Q: The target is a DUF4168 domain-containing protein from an unclassified Sphingomonas: MAMTKCLIGPAAAFSAVVWPAAIPAQDAPLNPSYSQRDIHQYASALFEILAVRRVADGRLKAAPAAERPLIQRQAQTAMTTILAKHGLDEASFNRITAEVQRRPALRRDVRQQVMREGVGF

The starting binder is a nanobody, numbered sequentially along its chain: QVQLVESGGGLVQAGGSLRLSCAASGRTSDIFFNGWFRQAPGKEREFVAAINPDGGWTYYADSVKGRFTISRDNAKNTVYLQMNSLKPEDTAVYYCAAVVVTSRGGTIMYKDYWGQGTQVTVSS

Modelled complex:
Amino acid sequence: MAMTKCLIGPAAAFSAVVWPAAIPAQDAPLNPSYSQRDIHQYASALFEILAVRRVADGRLKAAPAAERPLIQRQAQTAMTTILAKHGLDEASFNRITAEVQRRPALRRDVRQQVMREGVGF
Amino acid sequence: QVQLVESGGGLVQAGGSLRLSCAASGRTSDIFFNGWFRQAPGKEREFVAAINPDGGWTYYADSVKGRFTISRDNAKNTVYLQMNSLKPEDTAVYYCAAVVVTSRGGTIMYKDYWGQGTQVTVSS
Repeated sequence: MAMTKCLIGPAAAFSAVVWPAAIPAQDAPLNPSYSQRDIHQYASALFEILAVRRVADGRLKAAPAAERPLIQRQAQTAMTTILAKHGLDEASFNRITAEVQRRPALRRDVRQQVMREGVGF
Repeated sequence: QVQLVESGGGLVQAGGSLRLSCAASGRTSDIFFNGWFRQAPGKEREFVAAINPDGGWTYYADSVKGRFTISRDNAKNTVYLQMNSLKPEDTAVYYCAAVVVTSRGGTIMYKDYWGQGTQVTVSS
């Protein structure tokens, strides 16, 4: 199901809401509009969070069990710092993530922005 | 270190198709994103397409959307660009790129790797 299952347990909100590949469209009443600035802030944070998760997953694969809690705490701290850097907190990030999971057009816009960050080297 | 080698370029008539390949070697497990870029003579390099390592996310420049498809074979560490309905304005050197992510002292580091390019020429 969700290819985004994360080995980082305490950040379940980040792991659980980093997108499964296919969520059925939800066209129930549209809730808050997100400006291009909101999408950009969220996507920039998400790009860095995905990078942290990539590194952390690699470290967890190689680590003895005793080291895993430290690696998870370091990743969680890094993710929290990234959110603050982009003017977000866990609650606002998770709220936007839930909307992204529900709304295909928003999901597409965020994916485009995340990928634009990745190709902007 | 990551090394990227493109292949599959050539001369093709307008309306034709080509498939480009980008074989990656070295520390390929650290690749975070793959992309294709192109540069025509006298123009700036422009983005064409990107894919994440799991193949679930793709992104295309508007000029190629619907005509080009990026894909990845993880077992072969190879990224493909299928180019259909080619136009003379697609003529360019096509470059494969990879973004690698690592950690140094707890800080996330990004590094870009580029292939040497493969020529695509679309005749009218």

A: Every structure and effect here comes from a computed model of the interface, not from measurement.

Q: What do G55E in CDR2 and S103L in CDR3 do?

A: Predicted affinity increases greatly, and this becomes the best design so far. Serine 103 only grazes the target's V55, whereas leucine rests against it, a natural hydrophobic pairing. Glutamate 55 just reaches target V17 and L50, where glycine has no lasting contact. Binder I31 loses a backbone hydrogen bond to target R54. Either replacement could account for the gain.

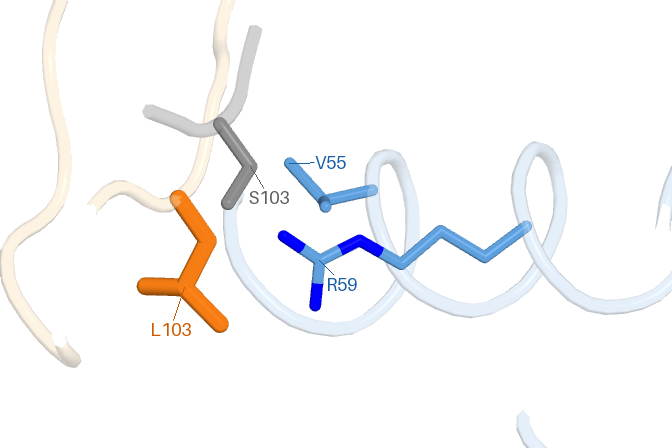
S103L beside target V55 and R59, with the old side chain gray, the new one orange and target residues blue. In every panel, a dashed line is a polar contact in that particular model; the text follows the consensus of the predictions, so the two can differ.

Q: Building on that, what about E55I, I108T and Y110F?

A: The variant is far less likely to bind, by the model, and is dropped. It has no reliable placement, so its contacts are unknown. Beforehand, CDR3's I108 lies against target E48, A51 and V52, and Y110 against target F47 and A51. Threonine may cover that mostly nonpolar surface poorly, but its effect is not isolated.

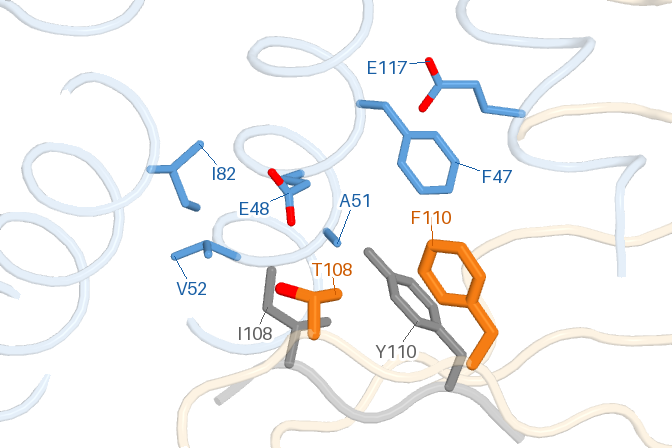
Y110F and I108T overlaid on the earlier pose, near target F47, E48, A51 and V52.

Q: And N52L alone, in CDR2?

A: It ranks higher and is kept. Both side chains contact the target's M115, but nonpolar leucine probably suits methionine better than an amide does. Binder F33, E55 and V101 also gain contacts with target V119, L50 and A51, respectively.

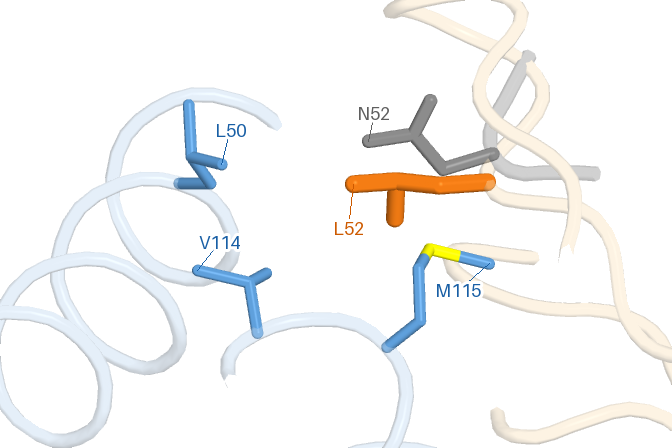
N52L with target L50, V114 and M115.

Q: How do D30S and F32H in CDR1 fare with V101A in CDR3?

A: The modelled interaction gets much weaker, so the N52L design stays. Binder F32 spans target F47, L50, A51 and R54, while histidine keeps only F47 and A51. Valine 101 sits against target A51, R54 and V55, while alanine merely brushes A51 and V55. Position 30 loses a faint contact with target R54. The binder shifts, and its L103 loses a backbone hydrogen bond to target R59. Trimming two side chains on the same patch may be too much at once.

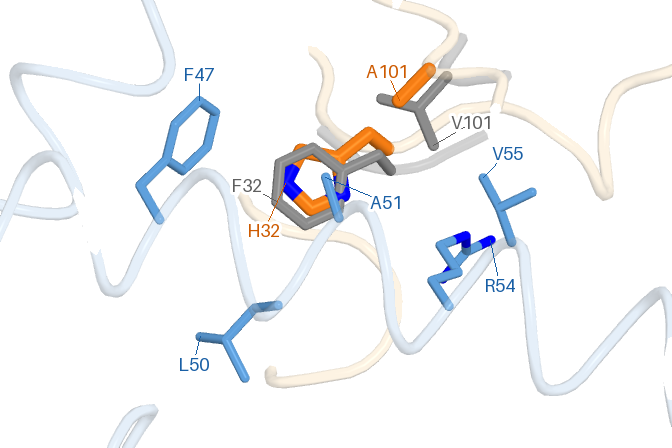
F32H and V101A with target F47, L50, A51, R54 and V55.

Q: What happens with S29D in CDR1?

A: It is predicted to be strongly deleterious and is set aside. Serine only skims the target's R54, and although aspartate might seem a good partner for arginine, the model finds no dependable binding position. The contacts do not explain this.

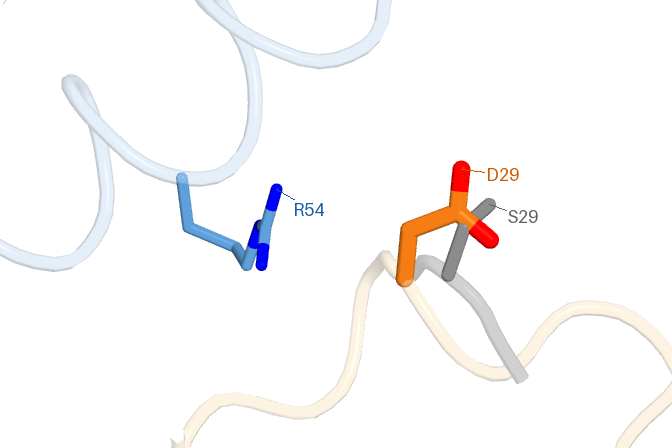
S29D overlaid on the earlier pose, beside target R54.

Q: And S29P at the same position?

A: Predicted affinity decreases sharply, so serine stays. Proline makes no consistent target contact, and the binder moves. In CDR2, W57 loses target M115, while Y59 loses target Q112 and its hydrogen bond to R116. Proline's constrained backbone may reshape CDR1, with effects across the interface.

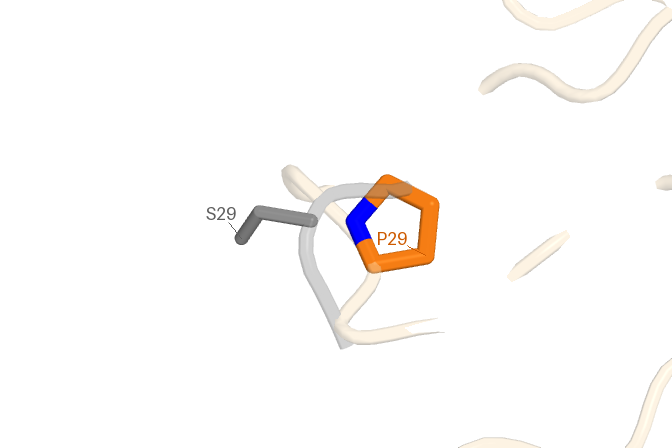
S29P, with the old binder overlaid on the new pose.

Q: What about D30L, E55R and G106V together?

A: This variant ranks far lower and is discarded, with no trustworthy model of its contacts. In the best design so far, E55 lies against target L50 and forms a salt bridge with target R53, so arginine could bring charge repulsion. Binder D30 and G106 only graze target R54 and A78, respectively, but replacing them may also matter.

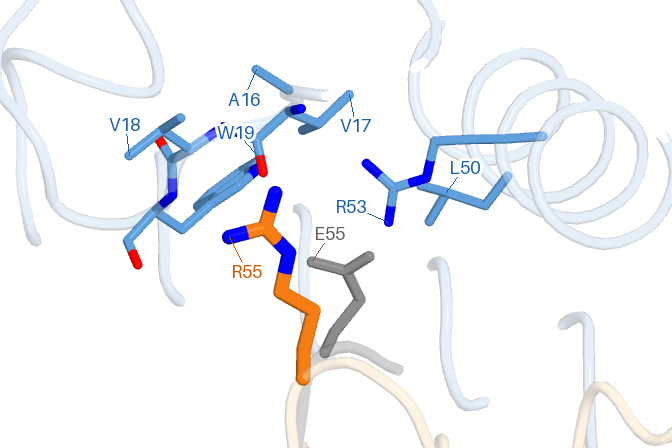
E55R overlaid on the earlier pose, near target V17, W19, L50 and R53.

Q: What comes of F33M in CDR1 with D112N in CDR3?

A: The pair is predicted to be neutral and is not adopted. Methionine keeps phenylalanine's contacts with target M115 and G118 but loses V119. Aspartate 112 rests against target F121, whereas asparagine hydrogen-bonds to its backbone, and binder I108 gains target E48. The gains and losses may cancel.

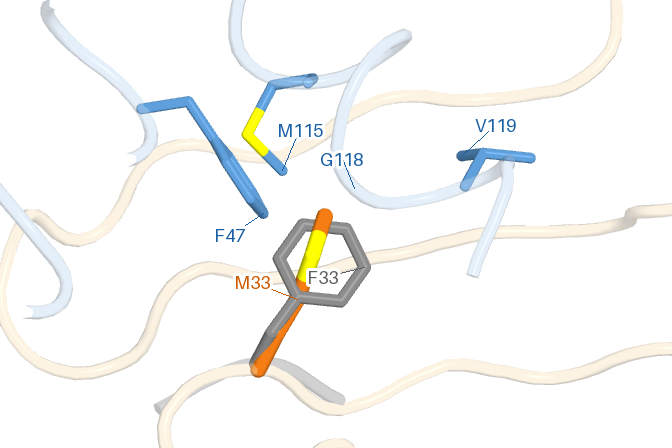
F33M with target F47, M115, G118 and V119.

Q: How about W57E, Y59I and Y110V?

A: By the model, binding becomes far less likely, and all three aromatics stay. Binder W57 covers target R111, V114 and M115. Y59 lies along target Q112, M115, R116 and V119, hydrogen-bonding to R116, and Y110 meets target F47 and A51. The variant cannot be placed reliably, plausibly because so much broad contact with the helices disappears together.

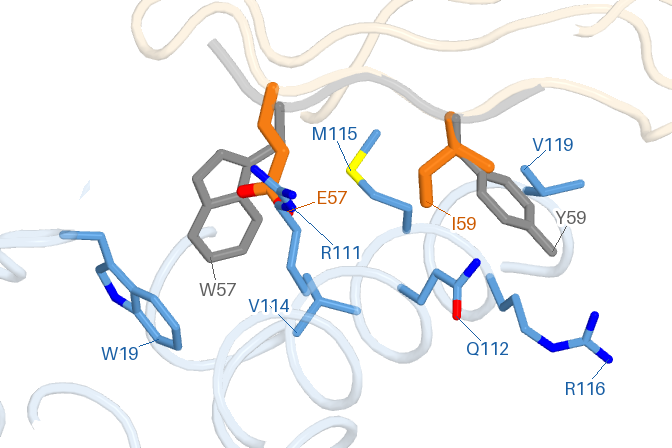
W57E and Y59I overlaid on the earlier pose, near target R111, Q112, M115 and R116.

Q: What do S29I, F33W and L52I do?

A: They are predicted to be highly deleterious and are not kept. No convincing complex emerges. Binder F33 and L52 both contact target M115 beforehand, so a larger ring and a differently branched neighbour might crowd that site. Replacing serine 29, at the edge of target R54, could equally be responsible.

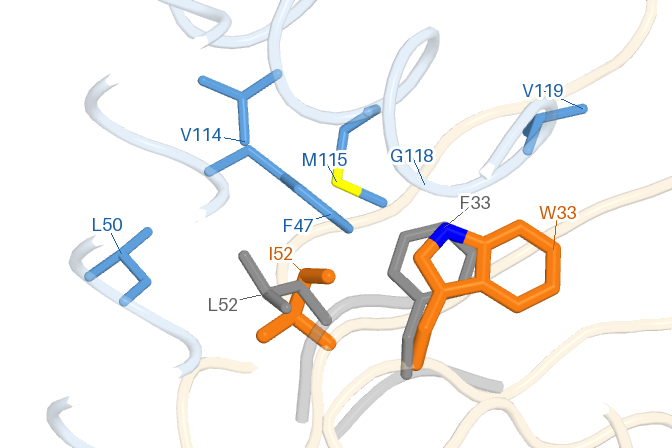
F33W and L52I overlaid on the earlier pose, near target M115, G118 and V119.

Q: What does Y110F do by itself?

A: It ranks far lower, leaving the best design so far unchanged. Tyrosine's ring sits against target F47 and A51, and phenylalanine lacks only the hydroxyl, yet the binder's placement becomes uncertain. Those contacts offer no explanation.

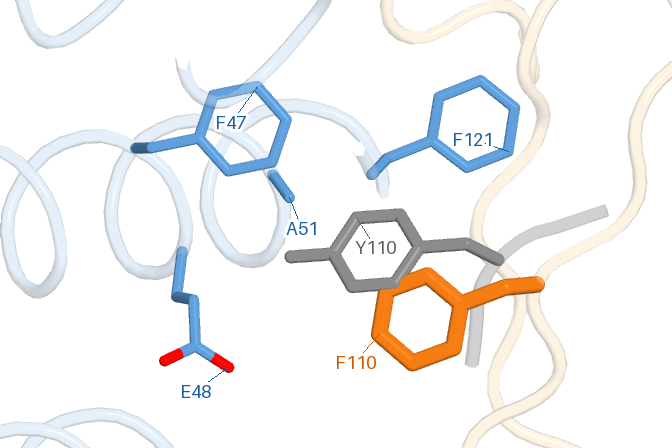
Y110F overlaid on the earlier pose, near target F47, E48, A51 and F121.

Q: And Y110F combined with V101A and D112N?

A: The modelled interaction gets stronger, and all three are carried forward. F110 keeps tyrosine's contacts with target F47 and A51 and adds E48 and F121. N112 rests against target F121, as aspartate does, and adds a hydrogen bond to its backbone, which suits an amide able to donate one. Alanine 101 gives up target R54 and only brushes A51 and V55, while binder I108 gains target I82.

Each replacement has already appeared in a variant that ranks the same or lower, so their effects seem to depend on one another, perhaps through how CDR3 settles.

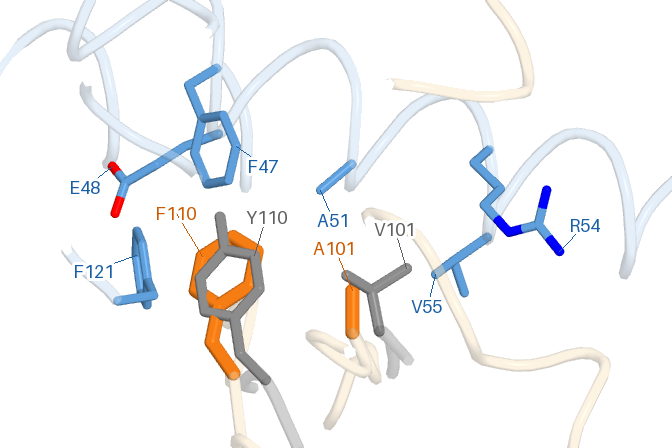
Y110F and V101A with target F47, E48, A51, V55 and F121.

Q: From there, what about A50I in CDR2 with I108W?

A: Predicted affinity decreases steeply, and neither is retained. Alanine 50 just reaches target M115 and V119, whereas isoleucine presses against M115 and G118. Tryptophan keeps target A51 and V52 and hydrogen-bonds to E48, but loses I82. Meanwhile, binder F33 trades target M115 and V119 for F121, and framework F37 loses target V119. The added bulk may displace useful neighbours.

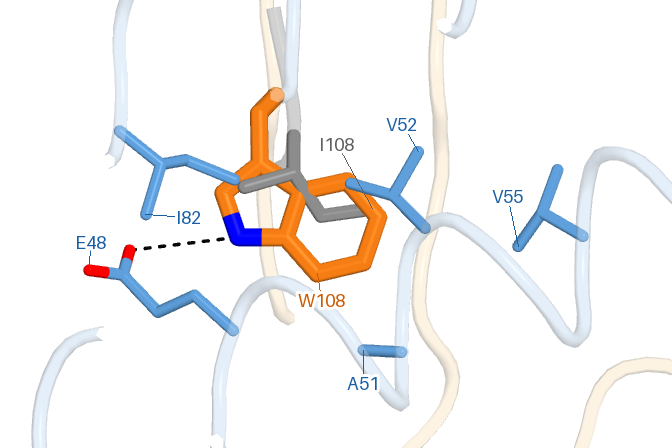
I108W with target E48, A51, V52, V55 and I82.

Q: How do L52V and I108M compare?

A: The modelled interaction is much weaker, so L52 and I108 stay. Valine still contacts target M115, and methionine keeps target A51 and V52 but not I82. Binder W57 and L103 gain target L50 and Q74, but E55, F110 and N112 no longer rest against target L50, F47 and F121, respectively. That rearrangement may be the cost, though it cannot be assigned to either replacement.

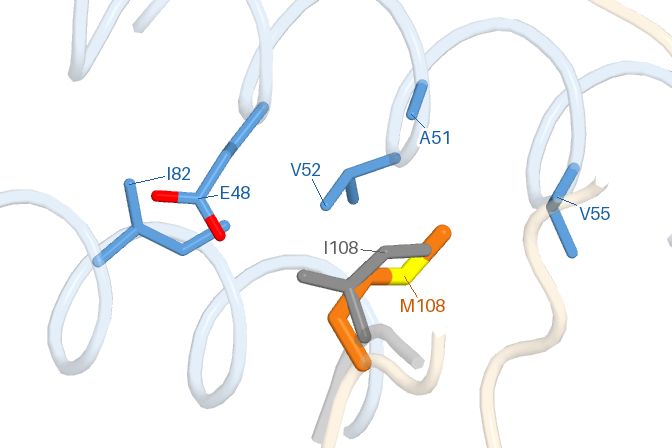
I108M with target E48, A51, V52, V55 and I82.

Q: What about F32H with I108L?

A: Predicted affinity is about the same, and the best design so far stands. Histidine loses phenylalanine's contact with target R54, but keeps F47, L50 and A51 and hydrogen-bonds to the backbone of F47. Leucine preserves isoleucine's contacts with target A51, V52 and I82 and adds E48. Similar shapes appear to do similar work here.

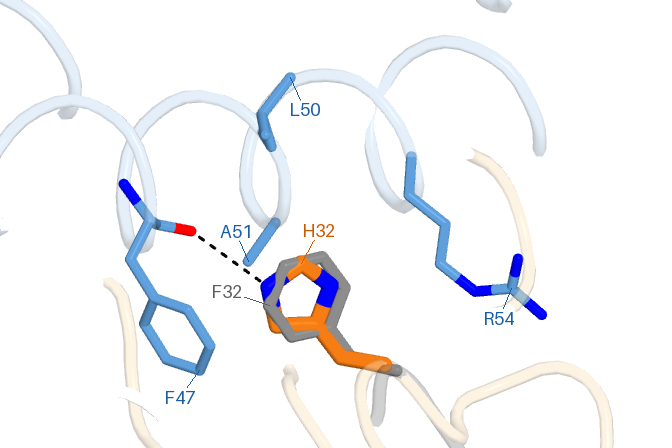
F32H with target F47, L50, A51 and R54.

Q: And S29D together with F32H and I108L?

A: The combination is predicted to be neutral and is not taken up. In this background, serine and aspartate at 29 both make a backbone hydrogen bond to target R54. H32 behaves as in the previous variant, and L108 contacts target E48, A51 and V52 without I82. The large predicted penalty of S29D alone does not recur, which suggests it depends on the surrounding design.

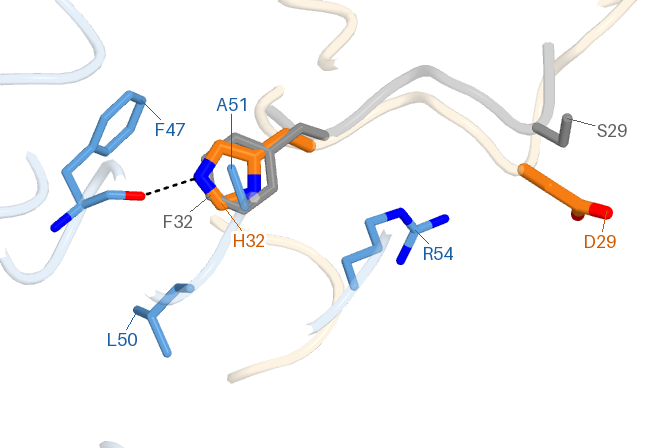
F32H and S29D with target F47, L50, A51 and R54.

Q: Which design is best overall?

A: The one carrying N52L, G55E, V101A, S103L, Y110F and D112N ranks far higher than the start and has a confidently modelled interface: QVQLVESGGGLVQAGGSLRLSCAASGRTSDIFFNGWFRQAPGKEREFVAAILPDEGWTYYADSVKGRFTISRDNAKNTVYLQMNSLKPEDTAVYYCAAVVATLRGGTIMFKNYWGQGTQVTVSS

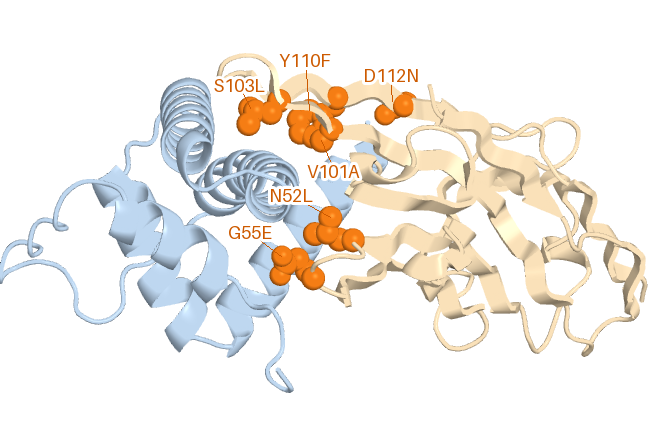
The final complex, with the target pale blue, the binder pale orange and side chains that differ from the start as orange spheres.

Q: What does this target want from a binder?

A: The predictions favor aromatic and medium-sized nonpolar side chains over two helical stretches. Target F47 to V55 takes rings at binder positions 32 and 110, leucine at 103, and isoleucine or leucine at 108. Target R111 to V119 takes binder W57, Y59 and F33, with leucine at 52 against M115. Polar contacts complete the modelled interface: binder D54 forms a salt bridge with target R54, N112 hydrogen-bonds to target F121, and E55 lies against target L50.

The predictions disfavor proline at 29, and combinations that strip the aromatics from 57 and 59, enlarge 50 and 108, put valine or isoleucine at 52, or put isoleucine or arginine at 55. They favor F110 only alongside A101 and N112, and tolerate D29 and H32 only in designs carrying that trio, so each replacement is best judged with its neighbours.